User: The target is an ASCH domain-containing protein from Nostocales.

Target sequence: MNTEIKYPPKLKAISIHAPFAYAICKGFKNEEYRTQPTNRRGWVLIHASQSKQSDDYFAEYGIDLTTVKRGAIVGAVKIINCVGFPGNYAYQLANPINFSRPVEGVKGKQAIFWGPKTDAEKIAFTLGSEQIREFLLGNER

Starting minibinder sequence: MKGLTPSEAKEVRKRFLENIMRLADKSHEDQGGKKLKESFDKLRELVRELEKTDKSLEEKMDEVEKAIKDNGLDFMLKDFYEMKEYFSQ

Structure prediction before any mutation:
């Protein structure tokens, strides 16, 4: 009753190590590197994974560790293109959003782009989708 | 005698160097931010200098290969040779 499940049916998330997830959402980095190409375009949620493997990149991007959430949807971005060569692709990104209310408690999945299956994941996507809509409404001016 | 127009050849050289820059950035991310930072910065600096030149694709490929080896980035060579083959078609 209090939280209606409401997000675009095709909305997906992409899991990225936290320094790069935050760099993308803050607009410091506009490409995500993968070995496989994608035809996906438009909004995706940025999920900061639990991994600490790349943490020395926080200093490189000047990101304050006290603001970092892991296992969380921390923003969104539009995929606008995919470039590269076999085995080495870049998803080109635009319109980054850094969420003021990151959605915590999200484990993520191994697929490059993943959708919600559990009710908790669907709620997380709803909260993320709401912040995309808030951003778009604030920019219509 | 047959081949790319000057404009097409310039575009191929540009795309090659853009993909080298991406490969360097990806490889550096895989190794960790502080590890090999100086080596990757030197490679990226070379790529930026090559972007300013009229050197042939082959000359640019040779210089990038040398820079990878000279900076101890030999683990990049498998991906580099795949890219070299792709752009040499």
């Amino acid at each position: 009753m209090n939280t209606e499940i409401k997000y675009p049916p095709k909305l997906k998330a992409i899991s990225i190590h936290a320094p790069f997830a935050y760099a993308i959402c803050k607009g410091f980095k506009n490409e995500e590197y993968r070995t496989q190409p994608t035809n996906r375009r438009g909004w995706v949620l940025i999920h900061a994974s639990q991994s600490k493997q790349s943490d020395d990149y926080f200093a490189e991007y000047g990101i304050d560790l006290t603001t970092v959430k892991r296992g969380a949807i921390v923003g969104a971005v539009k995929i606008i293109n995919c470039v590269g060569f076999p085995g080495n692709y870049a998803y080109q990104l635009a319109n980054p959003i850094n969420f003021s209310r990151p959605v915590e408690g999200v484990k993520g999945k191994q697929a490059i782009f993943w959708g919600p299956k559990t009710d908790a994941e669907k709620i997380a996507f709803t909260l993320g989708s709401e912040q995309i809509r808030e951003f778009l409404l604030g920019n219509e001016r | 005698m047959k081949g790319l127009t000057p404009s097409e050849a310039k575009e191929v050289r540009k795309r090659f160097l853009e993909n080298i820059m991406r490969l360097a950035d990806k490889s550096h991310e895989d190794q960790g931010g502080k590890k090999l930072k100086e080596s990757f910065d030197k490679l990226r600096e070379l790529v930026r200098e090559l972007e300013k030149t009229d050197k042939s694709l082959e000359e640019k490929m040779d210089e990038v290969e040398k820079a990878i080896k000279d900076n101890g980035l030999d683990f990049m060579l498998k991906d580099f040779y795949e890219m070299k083959e792709y752009f040499s078609q």

All structures and effects here come from predictions, not measurements.

Might the binder's R22K/K37N/D79L variant be expected to bind the target more poorly?

Expert: Yes, much poorer binding is expected. In the starting binder, R22 on helix 1 forms a salt bridge with target E31 and rests against target V83, while K37 and D79 only graze the target. The variant has no reliable bound structure. Lysine keeps the charge but may not reproduce arginine's reach, though the other mutations could also be responsible.

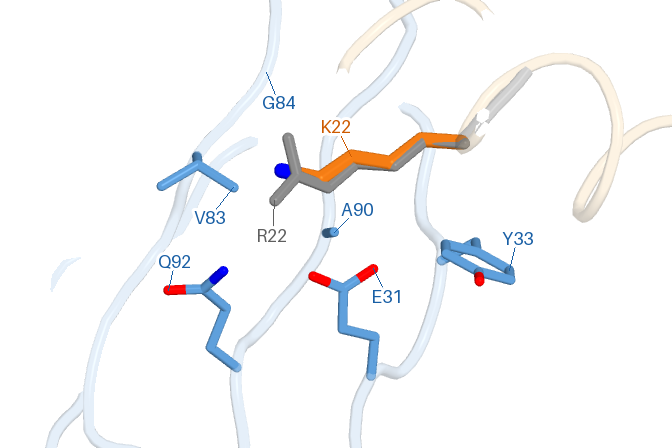
R22K is overlaid on the starting pose near target E31 and V83, with the old side chain gray, the new one orange and target residues blue. These views use one predicted model apiece and draw its polar contacts as dashes; only those that persist from model to model count as bonds in the text.

User: True or false: R22V/G33P/K60D strengthens binding to the target.

Expert: False; predicted binding gets far weaker. Valine cannot make the salt bridge to target E31, and proline constrains a binder loop where the G33 backbone hydrogen-bonds to target D56. Binder K60 has no consistent target contact. The variant cannot be placed with confidence, leaving the cause open.

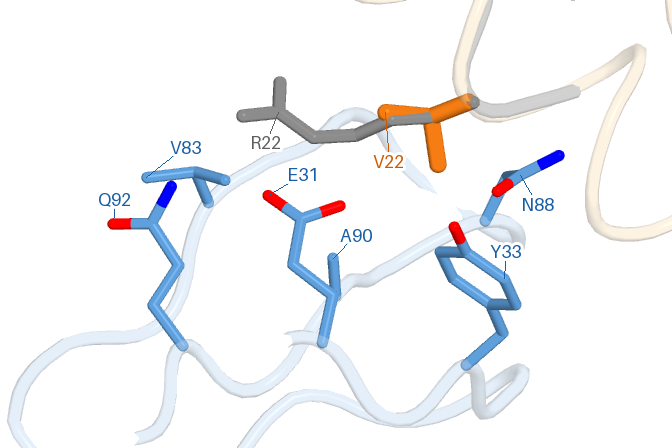
R22V is overlaid on the starting pose beside target E31, V83 and A90.

User: Could K26Y/M83V give the binder a tighter hold on the target?

Expert: No, a much looser hold is predicted. Binder K26 lies against target Y33, and M83 on helix 4 against target F85. No dependable pose remains after the mutations. A bulky ring may fit poorly in place of lysine's flexible chain, or valine, branched close to the backbone, may suit the helix less well.

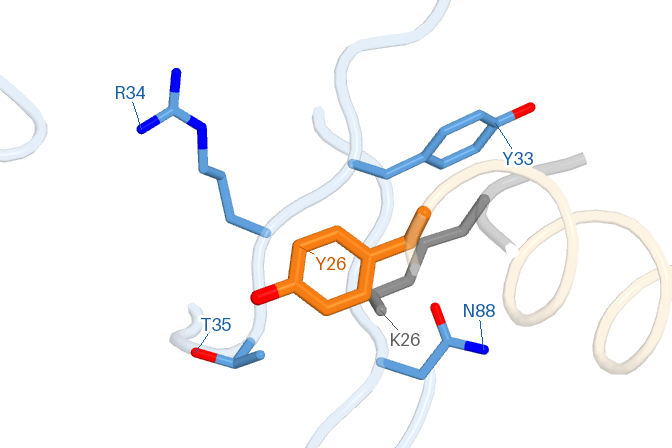
K26Y is shown with target Y33, R34, T35 and N88.

User: Is D30L/M83I/Y86E an upgrade?

Expert: No, a large predicted downgrade. Binder M83 and Y86 both meet target F85, with Y86 also reaching target P86, while D30 has no regular partner. The variant's placement is uncertain, but trading an aromatic ring for a carboxylate plausibly harms packing on this nonpolar patch.

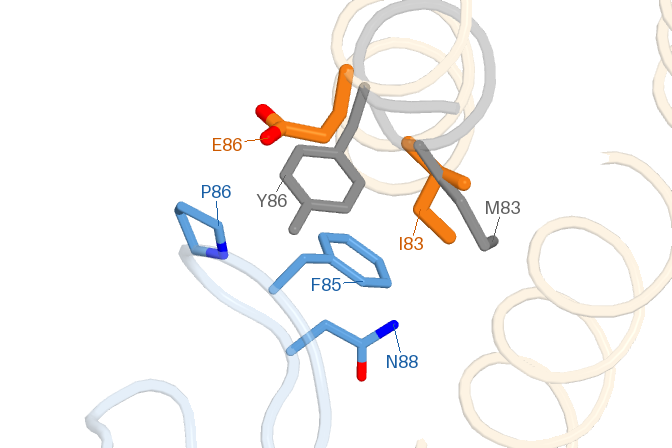
Y86E and M83I appear beside target F85 and P86.

User: Classify the effect of N19S/D25N/M83A on binding as increased, decreased, or unchanged.

Expert: Increased, by a wide predicted margin, so this variant becomes the parent sequence for the next round. Binder positions 19 and 83 still touch target F85, and position 25 still touches target Y33, so the contacts alone do not explain the gain. Smaller side chains may accommodate F85 better, or a neutral amide may suit Y33, but no mutation earns individual credit.

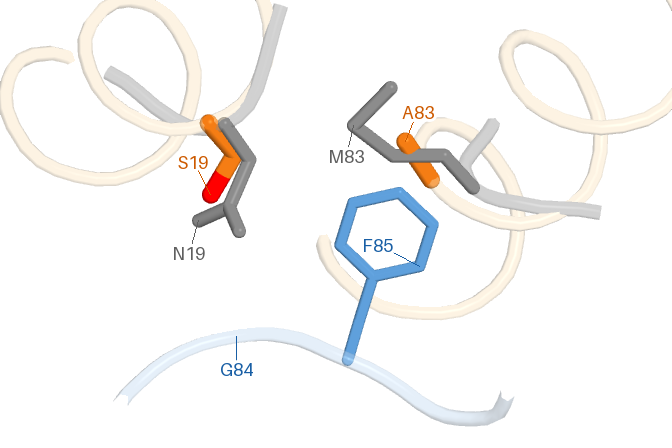
N19S and M83A are shown with target G84 and F85.

User: Might K26H/A83W be expected to bind more poorly than this parent sequence?

Expert: Yes, far poorer binding is expected. The mutations alter the contacts of binder K26 with target Y33 and binder A83 with target F85, and no convincing complex emerges. Tryptophan may crowd F85, and histidine may be a poor substitute for lysine's long chain.

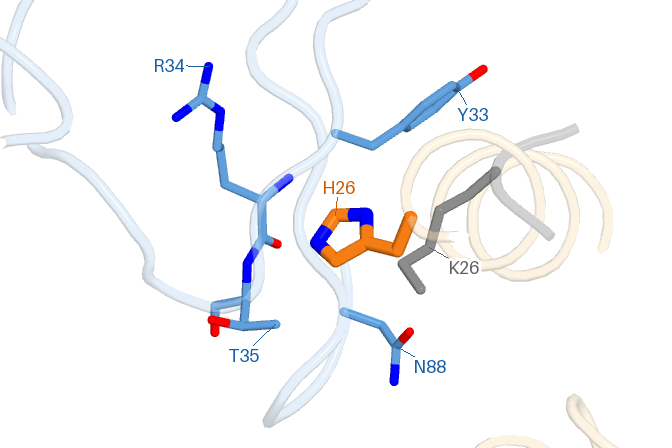
K26H is overlaid on the parent pose near target Y33 and N88.

User: True or false: K34L/A83L/Y86H strengthens binding.

Expert: False; computed binding gets much weaker. Binder position 34 gives up a backbone hydrogen bond to target D56 and only brushes target E60, which binder K37 now contacts. Binder L83 and H86 still meet target F85, but position 86 loses target P86. Elsewhere, the salt bridge from binder R22 to target E31 disappears, suggesting a wider shift in the interface.

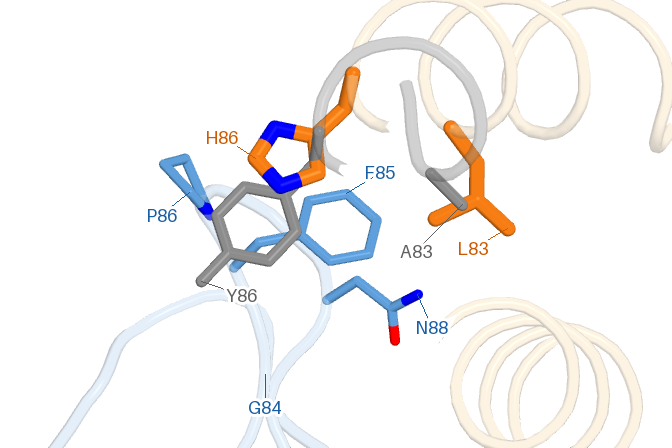
Y86H and A83L are drawn with target F85 and P86.

User: Could K26A/D79S tighten the binder's hold?

Expert: No, the modelled hold is far looser. In the parent sequence, K26 leans on target Y33, and D79 both touches and hydrogen-bonds to target N88. The shorter replacements may fail to reach those partners, although there is no trustworthy pose to confirm it.

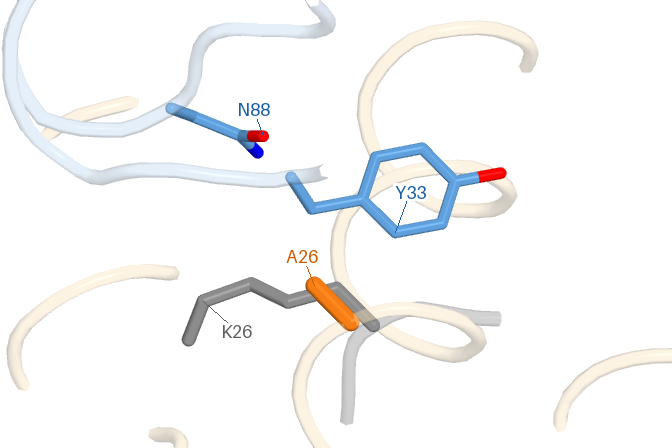
K26A is shown beside target Y33 and N88.

User: Is D79T/Y86V/F87N an upgrade?

Expert: No, it is predicted to be a steep downgrade. All three mutations fall on binder helix 4, where D79 hydrogen-bonds to target N88, Y86 covers target F85 and P86, and F87 skims F85. The variant finds no clear binding position, perhaps because two aromatic rings are removed beside that patch.

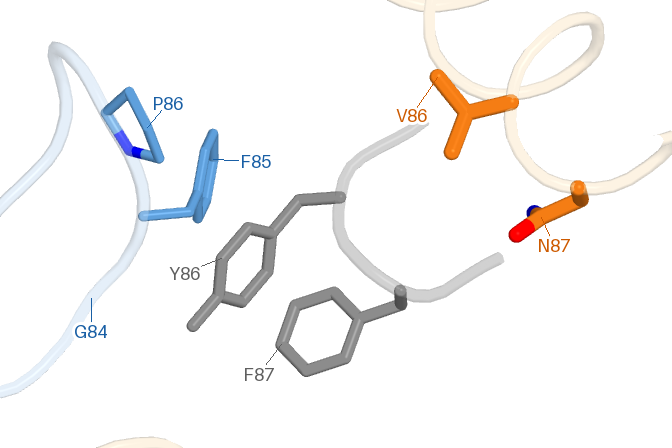
Y86V and F87N are overlaid on the parent pose near target G84, F85 and P86.

User: Does I20V/E82K/A83L leave binding increased, decreased, or unchanged?

Expert: Essentially unchanged in the prediction, so the parent sequence stays. Binder positions 82 and 83 keep their contact with target F85, S19 loses its own, and position 20 remains without a consistent partner. Leucine thus seems tolerable at 83, which casts suspicion on K34L or Y86H in the earlier round containing A83L.

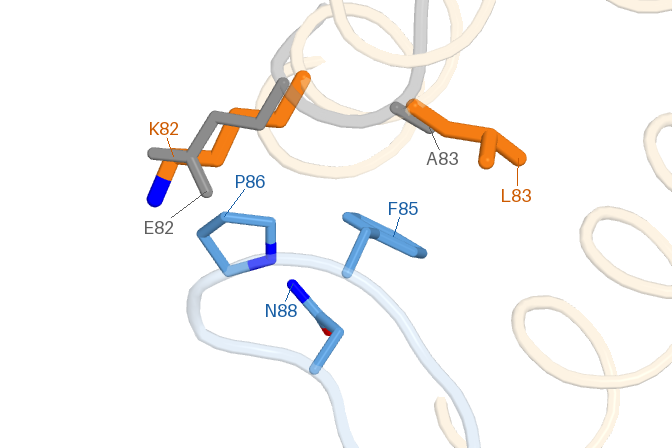
E82K and A83L appear with target F85, P86 and N88.

User: Might K26M/G33V/A83M be expected to bind more poorly?

Expert: Yes, it is expected to bind much more poorly. The replaced residues engage target Y33, D56 and F85 respectively, and the variant has no reliable pose. Methionine at binder position 26 keeps a long chain but drops the charge, valine restricts the loop, and A83M reverses part of an improving set. Any of these could contribute.

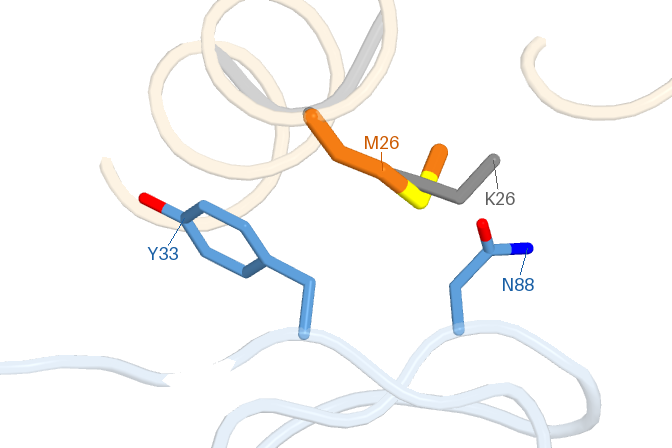
K26M is overlaid on the parent pose beside target Y33 and N88.

User: True or false: R22I/G33P strengthens binding.

Expert: False; predicted binding weakens sharply. Binder I22 touches target V83 and A90, without arginine's salt bridge to target E31. Binder P33 rests against target D56, Y57 and E60, replacing glycine's backbone hydrogen bond to D56. The new packing apparently fails to repay those losses.

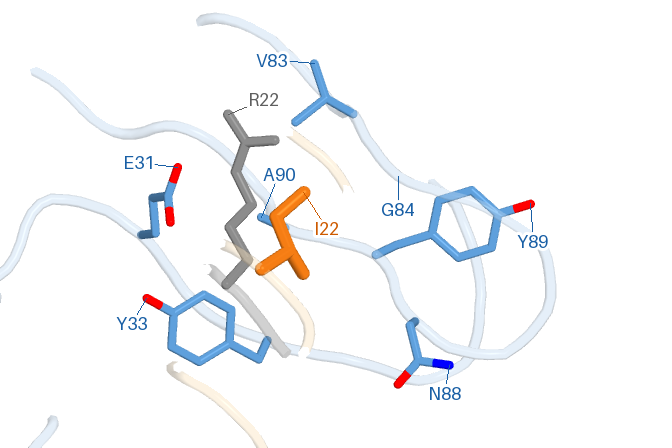
R22I is shown among target E31, V83 and A90.

User: Could R22L/G33Y give a tighter hold?

Expert: No, a far looser hold is expected. Leucine cannot pair with target E31 as binder R22 does, and tyrosine adds considerable bulk where binder G33 approaches target D56. With the bound arrangement unresolved, either could be at fault.

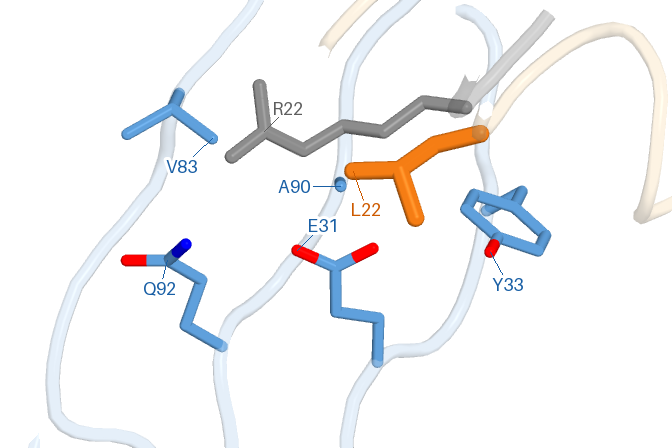
R22L is overlaid on the parent pose near target E31, V83 and A90.

User: Is R22V/G33P an upgrade?

Expert: Yes, a predicted upgrade, and it becomes the parent sequence. Binder position 22 exchanges target E31 and V83 for Y89 and A90, while P33 trades the hydrogen bond to target D56 for packing against target Y57 and E60. Binder S19 also gains target G84, and L23 gains target F85.

This variant differs from R22I/G33P only at position 22, so valine is favored over isoleucine, perhaps because its smaller size lets helix 1 settle against the target's strands. The same pair fares badly alongside K60D in the starting sequence, implicating K60D, the absence of N19S/D25N/M83A, or both.

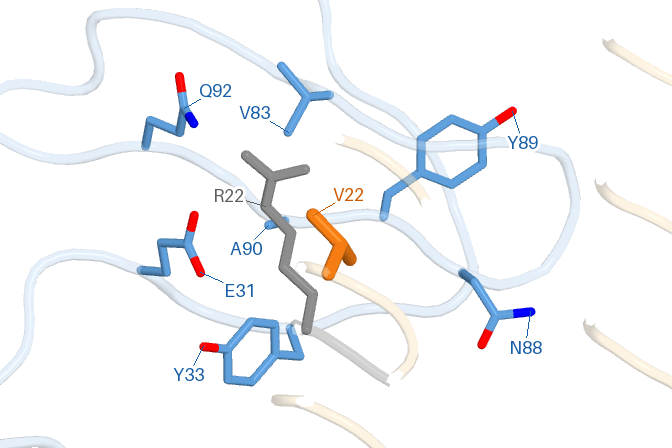
R22V is drawn with target E31, V83, Y89 and A90.

User: Classify the effect of L23V/K26H/D79T on binding as increased, decreased, or unchanged.

Expert: Greatly decreased, according to the prediction. Binder L23 contacts target F85, K26 contacts target Y33 and N88, and D79 now makes only glancing contact. The variant cannot be placed reliably. Valine may fall short of F85, and K26 is again replaced in a losing variant, though not on its own.

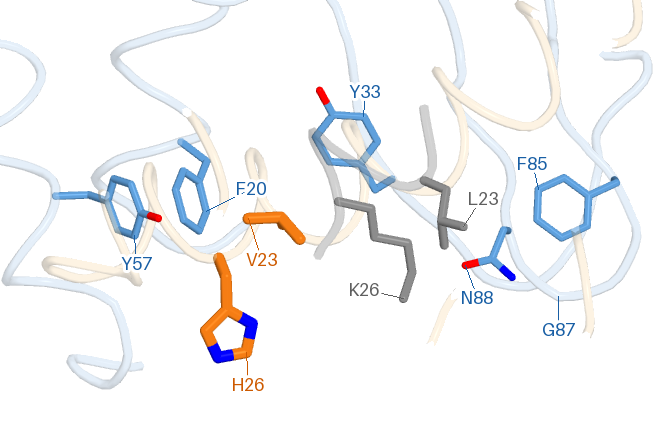
K26H and L23V are overlaid on the parent pose near target Y33, F85 and N88.

User: Might S19G/E29Q/K60F be expected to bind more poorly?

Expert: No; it is predicted to bind better and becomes the parent sequence. Binder Q29 makes a hydrogen bond to target K29 in place of a salt bridge, retaining the packing against target F20 and Y33 and the backbone hydrogen bond to target Y57. Binder G19 only skims target G84 and F85, and F60 has no lasting target contact. Binder V22 gains target N88, and F87 settles against target F85. Removing the serine side chain may allow a closer fit, but its effect is not isolated.

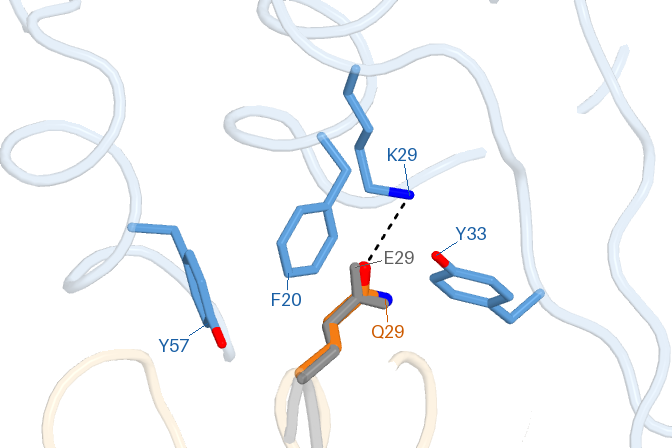
E29Q is shown with target F20, K29, Y33 and Y57.

User: True or false: E18Q/Q29E strengthens binding.

Expert: False; predicted binding is essentially unchanged, and the parent sequence is kept. Binder position 18 touches target V83 either way. Binder E29 regains the salt bridge to target K29 but loses the backbone hydrogen bond to target Y57, while D79 gains a hydrogen bond to target N88. This suggests that charge at binder position 29 matters little, unless the two mutations offset each other.

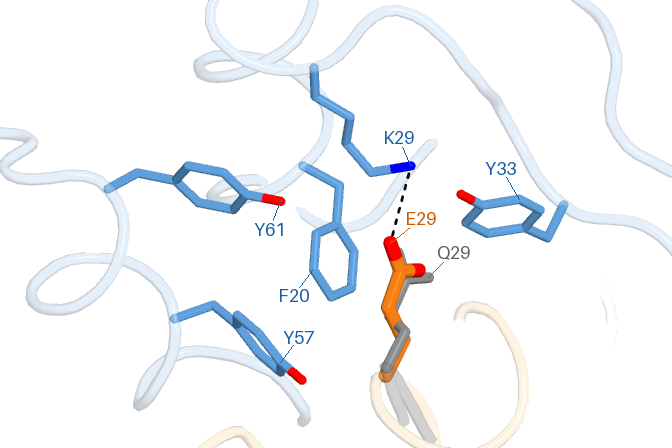
Q29E appears beside target F20, K29, Y33 and Y57.

User: Which design comes out best overall?

Expert: The one carrying N19G/R22V/D25N/E29Q/G33P/K60F/M83A relative to the start. It is predicted to bind far better than the starting binder, with a confidently modelled interface.

Final sequence: MKGLTPSEAKEVRKRFLEGIMVLANKSHQDQGPKKLKESFDKLRELVRELEKTDKSLEEFMDEVEKAIKDNGLDFMLKDFYEAKEYFSQ

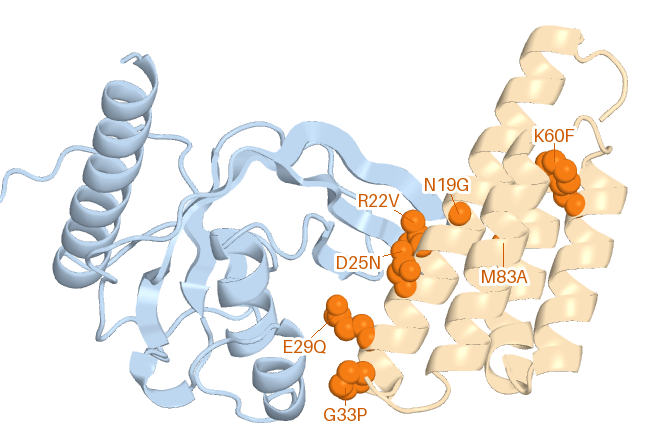
The final complex shows the target in pale blue and the binder in pale orange, with side chains that differ from the start as orange spheres.

User: What does this target want from a binder?

Expert: The predictions favor a largely nonpolar cradle for target F85, built from binder L23, A83, Y86 and F87 with E82 alongside, and with Y86 also covering target P86. Leucine at 83 and lysine at 82 appear tolerable together.

On helix 1, they favor a small residue at 19 and a compact valine at 22 against target N88, Y89 and A90, though valine's benefit depends on the surrounding sequence. Binder N25 and K26 lie against target Y33, and either glutamine or glutamate at 29 meets target F20, Y33 and K29. Binder E18 touches target V83, H28 makes a backbone hydrogen bond to target Y57, and the loop's P33, favored together with V22, rests on target D56, Y57 and E60.

The predictions argue against replacing binder K26 or Y86, against isoleucine at 22, and less certainly against lysine or leucine at 22 and tryptophan at 83. Only the comparison of isoleucine with valine isolates one residue, so the other warnings are inferences from combined mutations.